# Redesigning a nanobody against a bacteriohemerythrin

The starting design was a 118-residue nanobody directed at a bacteriohemerythrin from an uncultured Cellulosilyticum species. Every structure and effect described here came from computational prediction, not from measurement.

Target sequence: MIQWKESYRIGVDIIDEQHKKLFDLAEEAEEMLELPEHSDKFDEIVEIVNELRDYVKYHFAEEEKILFEIQYSKFFKHKVAHNDFVDYIYKLDMDEIDRHQNDKILELLRALNDWLVEHVLVEDRQWSEVYKTKM

Starting nanobody: QVQLVESGGGLVQPGGSLRLSCAASGFEFFRSSGNWYRQVPGQGLEWVTSIKKFGKTKYADSVKGRFTVSRDNPKSTVSLQMNSLKPEDTGVYYCMALFRKKRRKIHWGQGTQVTVSS

Here is the predicted structure of the unmutated complex.
């Protein structure tokens, strides 16, 4: 379902590696679906979600720093989208996840894939073209 | 290296009790869940119970009220108290550890035989 593709590169090496890390974390969550049926994987899911929460904040801060430095015209729109995604990730209901582990992992993976792919392929690609004209 | 060693199996009459133990080594046990599975003759591998790293437990419907899982983090052990045993509980009981970061995520113990028969 979720997989890093080299075609997702936007041409800014440090950001490309951070994007790859986000997809790798999501892939770790997908790998939990391959475990034996009825396995209790809650502790592993919590670890992945916590790492995702921390890394998303780190990545967005790094990206926004670049956008500020290049005076990107859509900086505030980009930052609002980042804040909305952080809110989504931090508001995940861990009790519901424990009750319906596989179903909730699938729901999370769909949301992550849709957001990350759209954000990278549309939003981040746009600012990377501006970045390249100033370097 | 991860090691899981089950003990405490044996032959017991219906209605009897056994206590299984799983000794864990080679990893930070307090960061892991404890899991018990069983291989019942004529059936596939079946989940029995889990205890999360902070102590919350879950049980298969077939063992609720009869089995109790517990953990002793200082001793790196998971225990399974089995009461009111039935012939259908007969099987090989396995301890299992899950590691998200390892290439091989699932590690099994060697198993311990439980036989419930008159």
């Amino acid at each position: 379902m979720i997989q890093w593709k080299e075609s997702y590169r936007i041409g800014v090496d440090i950001i490309d590696e951070q994007h790859k890390k986000l997809f790798d974390l999501a892939e770790e969550a997908e790998e939990m679906l391959e475990l034996p049926e009825h396995s209790d994987k809650f502790d592993e899911i919590v670890e992945i979600v916590n790492e995702l929460r921390d890394y998303v904040k780190y990545h967005f801060a790094e990206e926004e720093k670049i956008l500020f430095e290049i005076q990107y015209s859509k900086f505030f729109k980009h930052k609002v989208a980042h804040n909305d995604f952080v809110d989504y990730i931090y508001k995940l209901d861990m009790d519901e996840i424990d009750r319906h582990q596989n179903d909730k992992i699938l729901e999370l993976l769909r949301a992550l894939n849709d957001w990350l792919v759209e954000h990278v392929l549309v939003e981040d690609r746009q600012w990377s073209e501006v970045y390249k004209t100033k370097m | 290296q991860v090691q899981l060693v089950e003990s405490g199996g044996g032959l017991v009459q219906p209605g009897g009790s056994l206590r299984l133990s799983c000794a864990a080594s080679g990893f930070e046990f307090f960061r892991s869940s404890g899991n018990w599975y069983r291989q019942v003759p004529g059936q596939g591998l079946e989940w029995v119970t889990s205890i999360k790293k902070f102590g919350k437990t879950k049980y298969a419907d077939s063992v609720k009220g009869r089995f109790t899982v517990s953990r002793d983090n200082p001793k790196s052990t998971v225990s399974l108290q089995m009461n009111s045993l039935k012939p259908e509980d007969t099987g090989v009981y396995y301890c299992m550890a899950l590691f998200r970061k390892k290439r091989r995520k699932i590690h099994w113990g060697q198993g311990t035989q439980v036989t419930v028969s008159s």

Numbering runs sequentially along each chain, not by an antibody scheme. The nanobody sat across acidic helices and a loop of the target. In CDR2, Lys52, Lys53, Lys56 and Lys58 paired with carboxylates among the target's Asp40, Glu47 and Asp98. In CDR3, Arg100, Lys101 and Lys105 reached target glutamates, including Glu28 and Glu31, while Leu98 and Ile106 rested against the target's Leu35. Framework Trp47 lay against the target's His38.

All mutations were in the nanobody, and each round built on the current lead, the best design up to that point.

## Round 1

Ser32→Arg, Lys52→Arg and Lys101→Glu were together predicted to enhance affinity. In CDR1, Arg32 formed a salt bridge to the target's Glu47, where serine had made no lasting contact, and neighbouring Ser33 gained a hydrogen bond to Asp43. Arg52 kept the bridges to Asp40 and Asp98 and added contact with Asp43. Glu101 gave up the bridge to Glu28, a loss the other gains may have outweighed. All three mutations were carried forward.

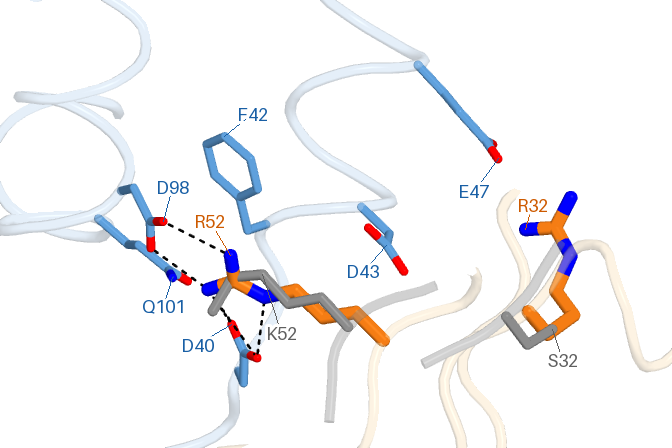
Lys52→Arg and Ser32→Arg near the target's Asp40, Asp43, Glu47 and Asp98, with old side chains gray, new ones orange and target residues blue. In every panel, a dashed line is a polar contact in that particular model; the text counts only contacts that most of the models share.

## Round 2

Following Ser33→Thr, Leu98→Ser and Arg100→Phe, predicted affinity fell sharply. Thr33 still hydrogen-bonded to the target's Asp43, but Ser98 only grazed Leu35 and Glu44, against which leucine had nestled. Phe100 leaned on Glu28 without replacing arginine's salt bridges to Glu28, Glu47 and Glu51. Losing nonpolar contact and charge pairing together was plausibly too costly.

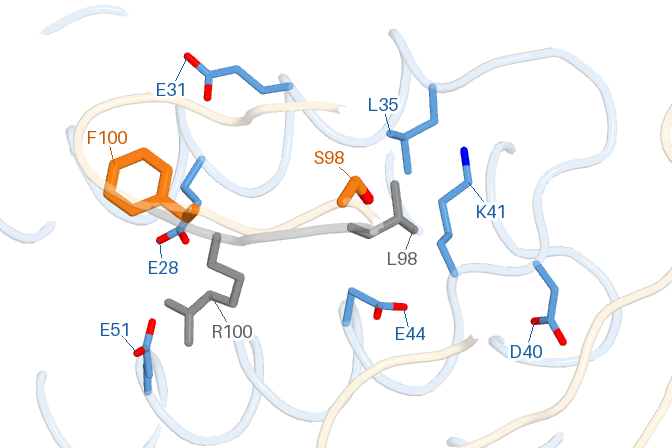
Arg100→Phe and Leu98→Ser beside the target's Glu28, Leu35, Glu44 and Glu51.

## Round 3

Lys53→Met with Leu98→Asn was likely detrimental to binding. Met53 kept the backbone hydrogen bond to the target's Asp43 but, being uncharged, lost the bridge to Glu47. Asn98 stayed against Leu35 and Glu44 and hydrogen-bonded to the Asp40 backbone. That bond may not have repaid the cost of putting a polar amide beside a leucine.

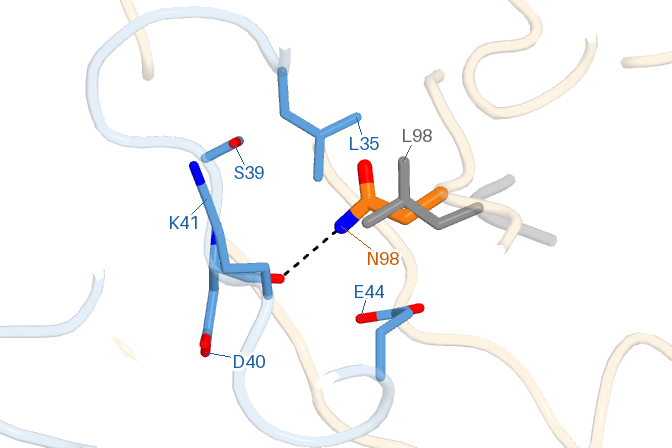
Leu98→Asn among the target's Leu35, Asp40 and Glu44.

## Round 4

The Ser50→Lys, Arg52→Asn and Leu98→Arg variant was expected to bind about as well as the current lead. The nanobody shifted, and Asn52 traded arginine's salt bridges for a hydrogen bond to the target's Asp43. Lys50 now paired with Asp40, Asp43 and Glu44, and Arg98 with Glu28 and Glu47. Positive charge lost in one place seems to have been made up elsewhere. The lead was unchanged.

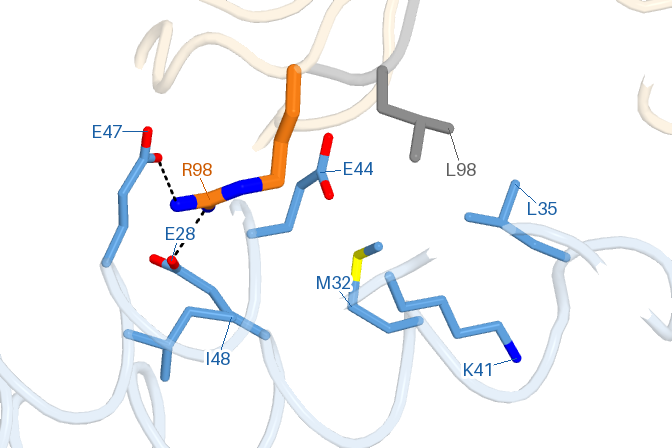
Leu98→Arg with the target's Glu28, Glu44, Glu47 and Ile48.

## Round 5

With Ser33→Tyr, Phe99→Leu and Ile106→Thr, the modelled interface bound far worse. Tyr33 lost serine's hydrogen bond to the target's Asp43 and found no stable partner. In CDR3, Leu99 lost a faint contact with Met32, and the smaller, more polar Thr106 only brushed Leu35, which isoleucine had covered. Each mutation removed a contact, so the blame could not be apportioned.

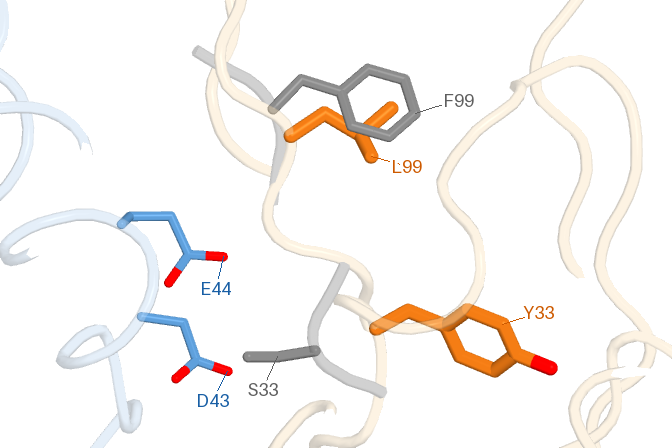
Ser33→Tyr and Phe99→Leu, shown with the target's Asp43 and Glu44.

## Round 6

When Leu98→Val and Arg100→Tyr were introduced, predicted binding improved. Tyr100 surrendered arginine's salt bridges and merely skimmed the target's Lys21, but the nanobody settled into a new position. Val98 lay against Met32 and Glu44, Met96 met Leu35, and framework Tyr37 and Leu45 reached the target's Ser39 and Pro36. A better fit around that loop may have outweighed the lost bridges, which also included Lys53's to Glu47. This became the current lead.

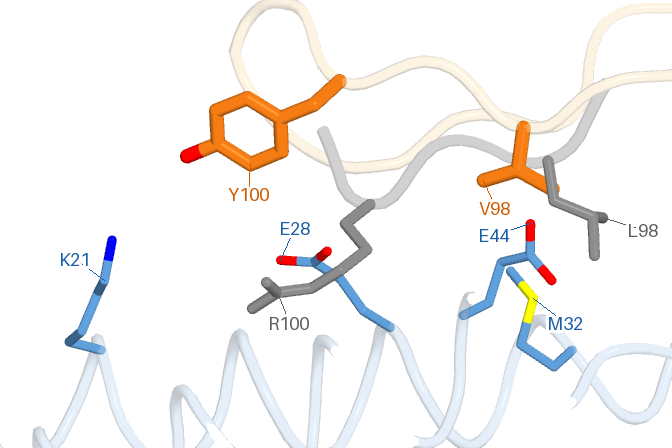
Arg100→Tyr and Leu98→Val near the target's Lys21, Glu28, Met32 and Glu44, with the old binder overlaid on the new pose.

## Round 7

Arg32→Phe, Ser33→Tyr and Arg104→Lys were predicted to reduce affinity greatly. The variant could not be placed reliably, so only the lead's contacts offer clues. There, Arg32 paired with the target's Glu47, Ser33 bonded to Asp43, and CDR3's Arg104 bridged Glu28, Glu47 and Glu51. Lysine keeps the charge but lacks the broad guanidinium group suited to spanning several carboxylates.

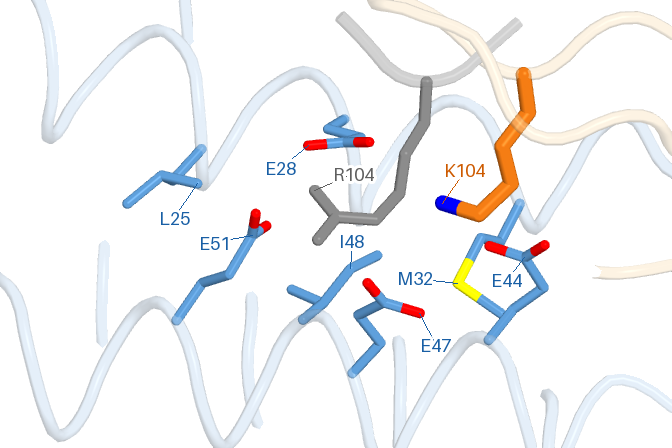
Arg104→Lys near the target's Glu28, Glu47, Ile48 and Glu51.

## Round 8

Computed affinity dropped steeply after Arg32→Trp, Ser50→Tyr and Arg52→Asn, and no trustworthy pose emerged. The mutations removed the charges facing the target's Glu47, Asp40 and Asp98, and put a large ring where serine had sat against Asp40. Asn52 had been tolerated in round 4, but there new positive charges accompanied it.

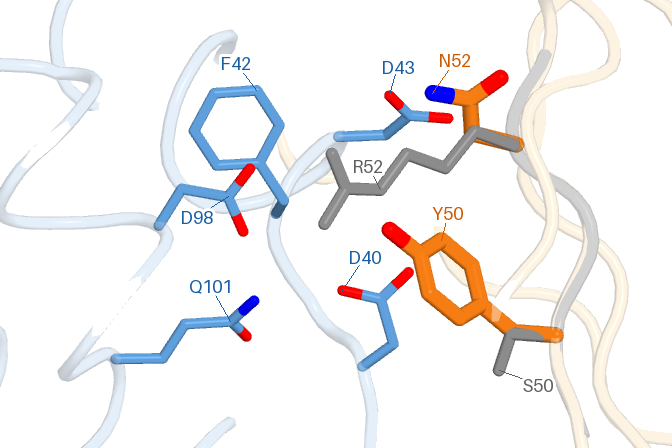
Arg52→Asn and Ser50→Tyr overlaid on the earlier design's pose, near the target's Asp40, Asp43 and Asp98.

## Round 9

Ser33→Gln, Ser50→Ile and Arg52→Phe were likely very detrimental to binding, and the binding mode was uncertain. In the lead, these positions addressed the target's Asp43, Asp40 and Asp98. Nonpolar side chains at 50 and 52 would cover carboxylates without offering charge or hydrogen bonds, and glutamine may have been too long to stand in for Ser33.

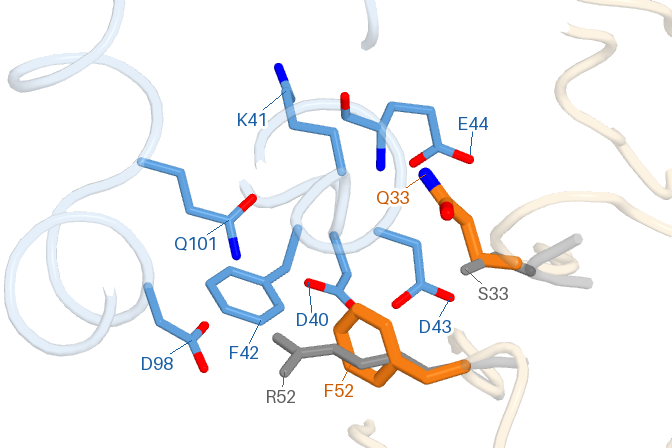
Arg52→Phe and Ser33→Gln overlaid on the earlier design's pose, near the target's Asp40, Asp43 and Asp98.

## Round 10

The Ser33→Thr, Lys53→His and Tyr100→Asn variant was expected to bind much worse. Locally little looked amiss: Thr33 and His53 both hydrogen-bonded to the target's Asp43, and Asn100 swapped a glancing contact with Lys21 for one with Glu51. However, framework Tyr37 and Leu45 came away from the target's Ser39 and Pro36, suggesting that the seating had suffered.

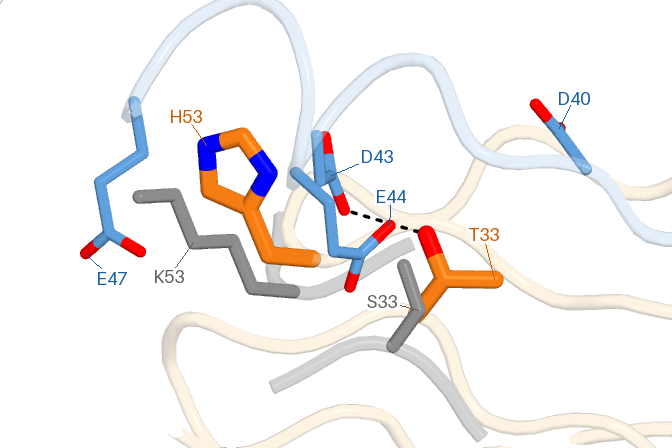
Ser33→Thr and Lys53→His beside the target's Asp40, Asp43, Glu44 and Glu47.

## Round 11

With Ser50→Asp, Arg52→Ile and Arg103→Tyr, the interface was predicted to bind far worse, and no dependable complex was obtained. Asp50 would set a negative charge against the target's Asp40 just as Ile52 removed the neighbouring positive one. In CDR3, tyrosine could not reproduce Arg103's salt bridge to the target's Glu31.

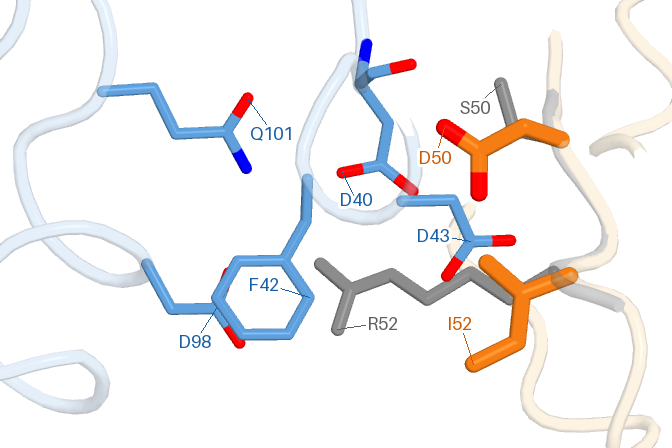
Arg52→Ile and Ser50→Asp overlaid on the earlier design's pose, near the target's Asp40, Phe42 and Asp98.

## Round 12

Introducing Arg52→His, Lys58→Ile and Arg103→Lys severely weakened predicted binding and left the pose unresolved. Arg52 and Lys58 had both paired with the target's Asp98, which neither a mostly neutral histidine nor an isoleucine would do well. Lys103 preserved the charge that had faced Glu31, making CDR2 the likelier, though unproven, source of trouble.

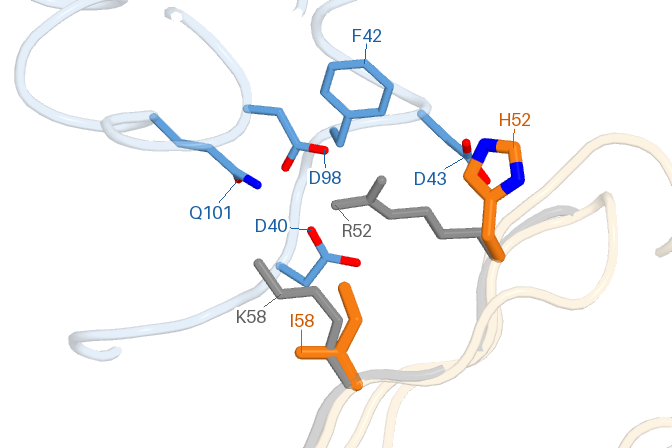
Arg52→His and Lys58→Ile overlaid on the earlier design's pose, near the target's Asp40 and Asp98.

## Round 13

Arg52→Gln, Lys53→Ser and Arg104→Pro were computed to be strongly affinity-reducing. Gln52 reached the target's Asp40 and Asp98 with hydrogen bonds in place of salt bridges, and Ser53 bonded to Asp43. Pro104 lay against Glu28, Glu31 and Met32 but could offer neither arginine's charge nor a backbone NH. The nanobody shifted, losing framework contacts with the target's Pro36 and Ser39.

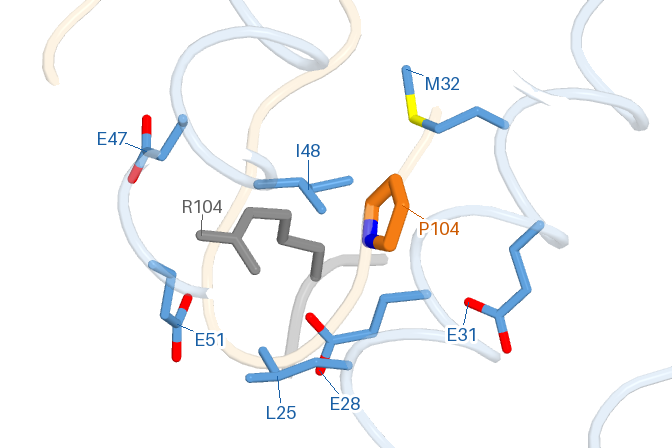
Arg104→Pro among the target's Glu28, Glu31, Met32 and Glu47.

## Round 14

Following Arg32→Lys, Phe54→Asp and Tyr100→Arg, predicted affinity increased. Lys32 kept the bridge to the target's Glu47, and CDR2 position 54 had no persistent contact before or after. The restored Arg100 paired with Glu28 and Glu51 despite the like charge of nearby Lys21, and Arg103 gained Glu27. These pairings may have outweighed the bridges that Lys56 and Lys58 lost to the target's Asp98. The variant became the current lead.

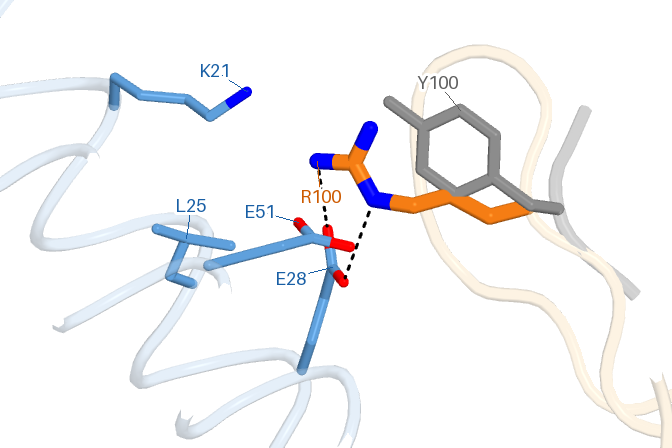
Tyr100→Arg near the target's Lys21, Glu28 and Glu51.

## Round 15

Arg31→Glu with Lys58→Arg was likely neutral for binding. CDR1's Arg31 had only skirted the target's Glu47, so reversing its charge removed little. Arg58 added a salt bridge to Asp40, which lysine had simply rested against, without an evident net benefit. Neither mutation was kept.

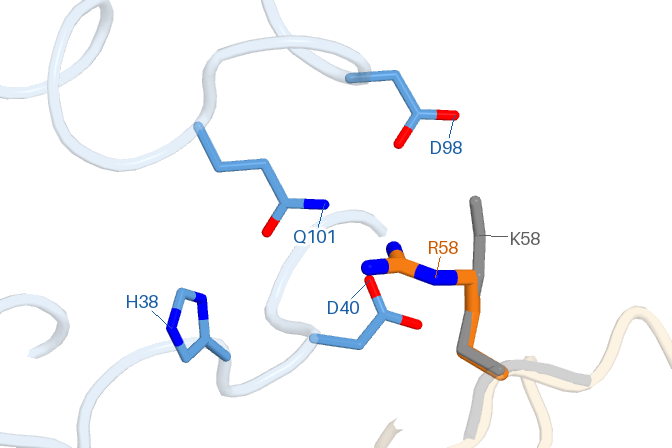
Lys58→Arg near the target's His38, Asp40 and Asp98.

## Round 16

The Lys32→Arg, Lys58→Arg and Lys102→Gly variant was expected to bind worse. Arg32 held the bridge to the target's Glu47, and Gly102 lost only a marginal contact with Glu28. Arg58 paired with Asp40 and bonded to the backbone of His38 and Ser39. Meanwhile, framework Tyr37 moved from the target's Ser39 to the Pro36 backbone and Leu45 let go of Pro36, a possibly costly rearrangement.

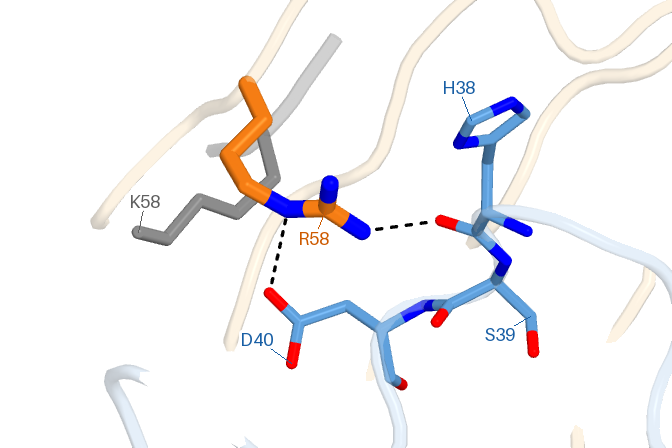
Lys58→Arg against the target's His38, Ser39 and Asp40.

## Round 17

With Arg31→Glu, Lys32→Arg and Arg100→Ile, the modelled interface bound no differently. Glu31 stayed peripheral and Arg32 kept the bridge to the target's Glu47. Ile100 lost the pairings with Glu28 and Glu51, but also the close approach to the target's positive Lys21, so the effects may have offset each other. The lead stood.

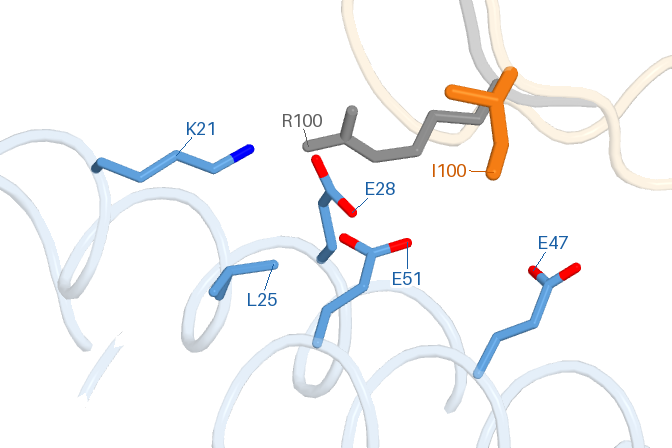
Arg100→Ile near the target's Lys21, Glu28, Glu47 and Glu51.

## Round 18

When Lys32→Arg and Lys58→Arg were introduced alone, predicted binding was greatly weakened. Arg32 bridged the target's Glu44 and Glu47, and Arg58 engaged Asp40 and the His38 backbone. Yet the nanobody shifted, and Tyr37, Leu45 and Trp47 lost contacts with the target's Ser39 or Pro36. Each mutation had appeared in a neutral variant, so the pair may have unseated the framework. The contacts did not explain why round 16, which added Gly102, suffered less.

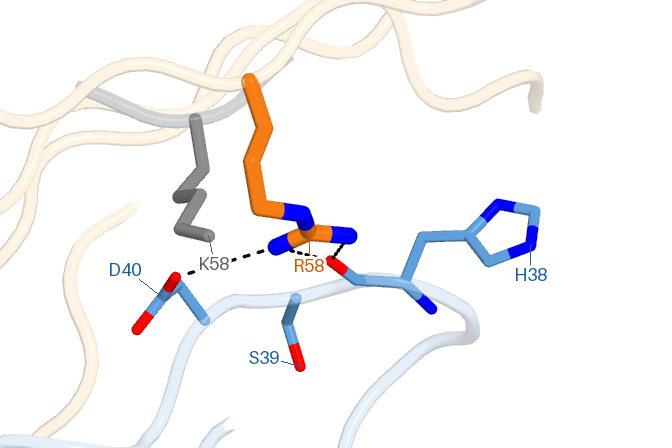
Lys58→Arg beside the target's His38, Ser39 and Asp40.

## The final design

The round 14 variant was the best overall, with a confidently modelled interface and far better predicted binding than the start. It carried Ser32→Lys, Lys52→Arg, Phe54→Asp, Leu98→Val and Lys101→Glu, none of them tested alone.

Final nanobody: QVQLVESGGGLVQPGGSLRLSCAASGFEFFRKSGNWYRQVPGQGLEWVTSIRKDGKTKYADSVKGRFTVSRDNPKSTVSLQMNSLKPEDTGVYYCMAVFREKRRKIHWGQGTQVTVSS

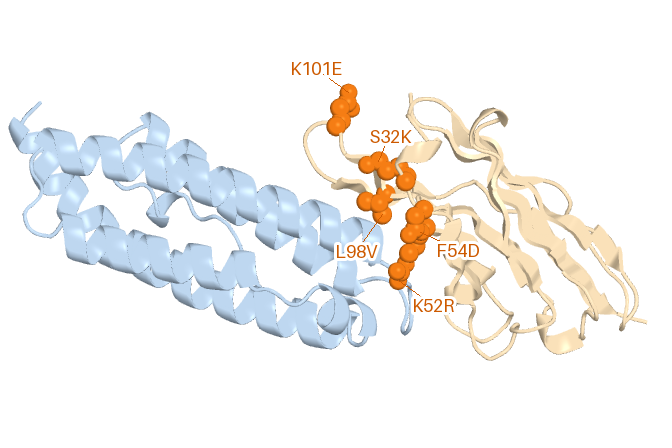
The whole final complex, with the target pale blue, the binder pale orange and side chains that differ from the start as orange spheres.

## What this target wants

The predictions favor positive side chains aimed at the target's carboxylates: lysine or arginine at nanobody position 32 for Glu47, Arg52 for Asp40 and Asp98, Arg103 for Glu27 and Glu31, and Arg104 for Glu28, Glu47 and Glu51. Position 100 was more permissive, with arginine, tyrosine and isoleucine all appearing in variants that held or improved.

They also favor a close fit around the target's Met32 and its Leu35 to Asp40 loop, supplied by the nanobody's Met96, Val98 and Ile106 and framework Tyr37, Leu45, Trp47 and Trp108. Ser33 and Lys53, both facing the target's Asp43, are best kept, since every variant altering either was predicted to bind worse.

The predictions argue against removing charge from 52 without compensation, nonpolar, aromatic or acidic residues at 50, and small polar residues at 98, though all were tested alongside other mutations. Extra salt bridges did not guarantee better predicted binding, particularly when the framework lost its seat on the target's loop.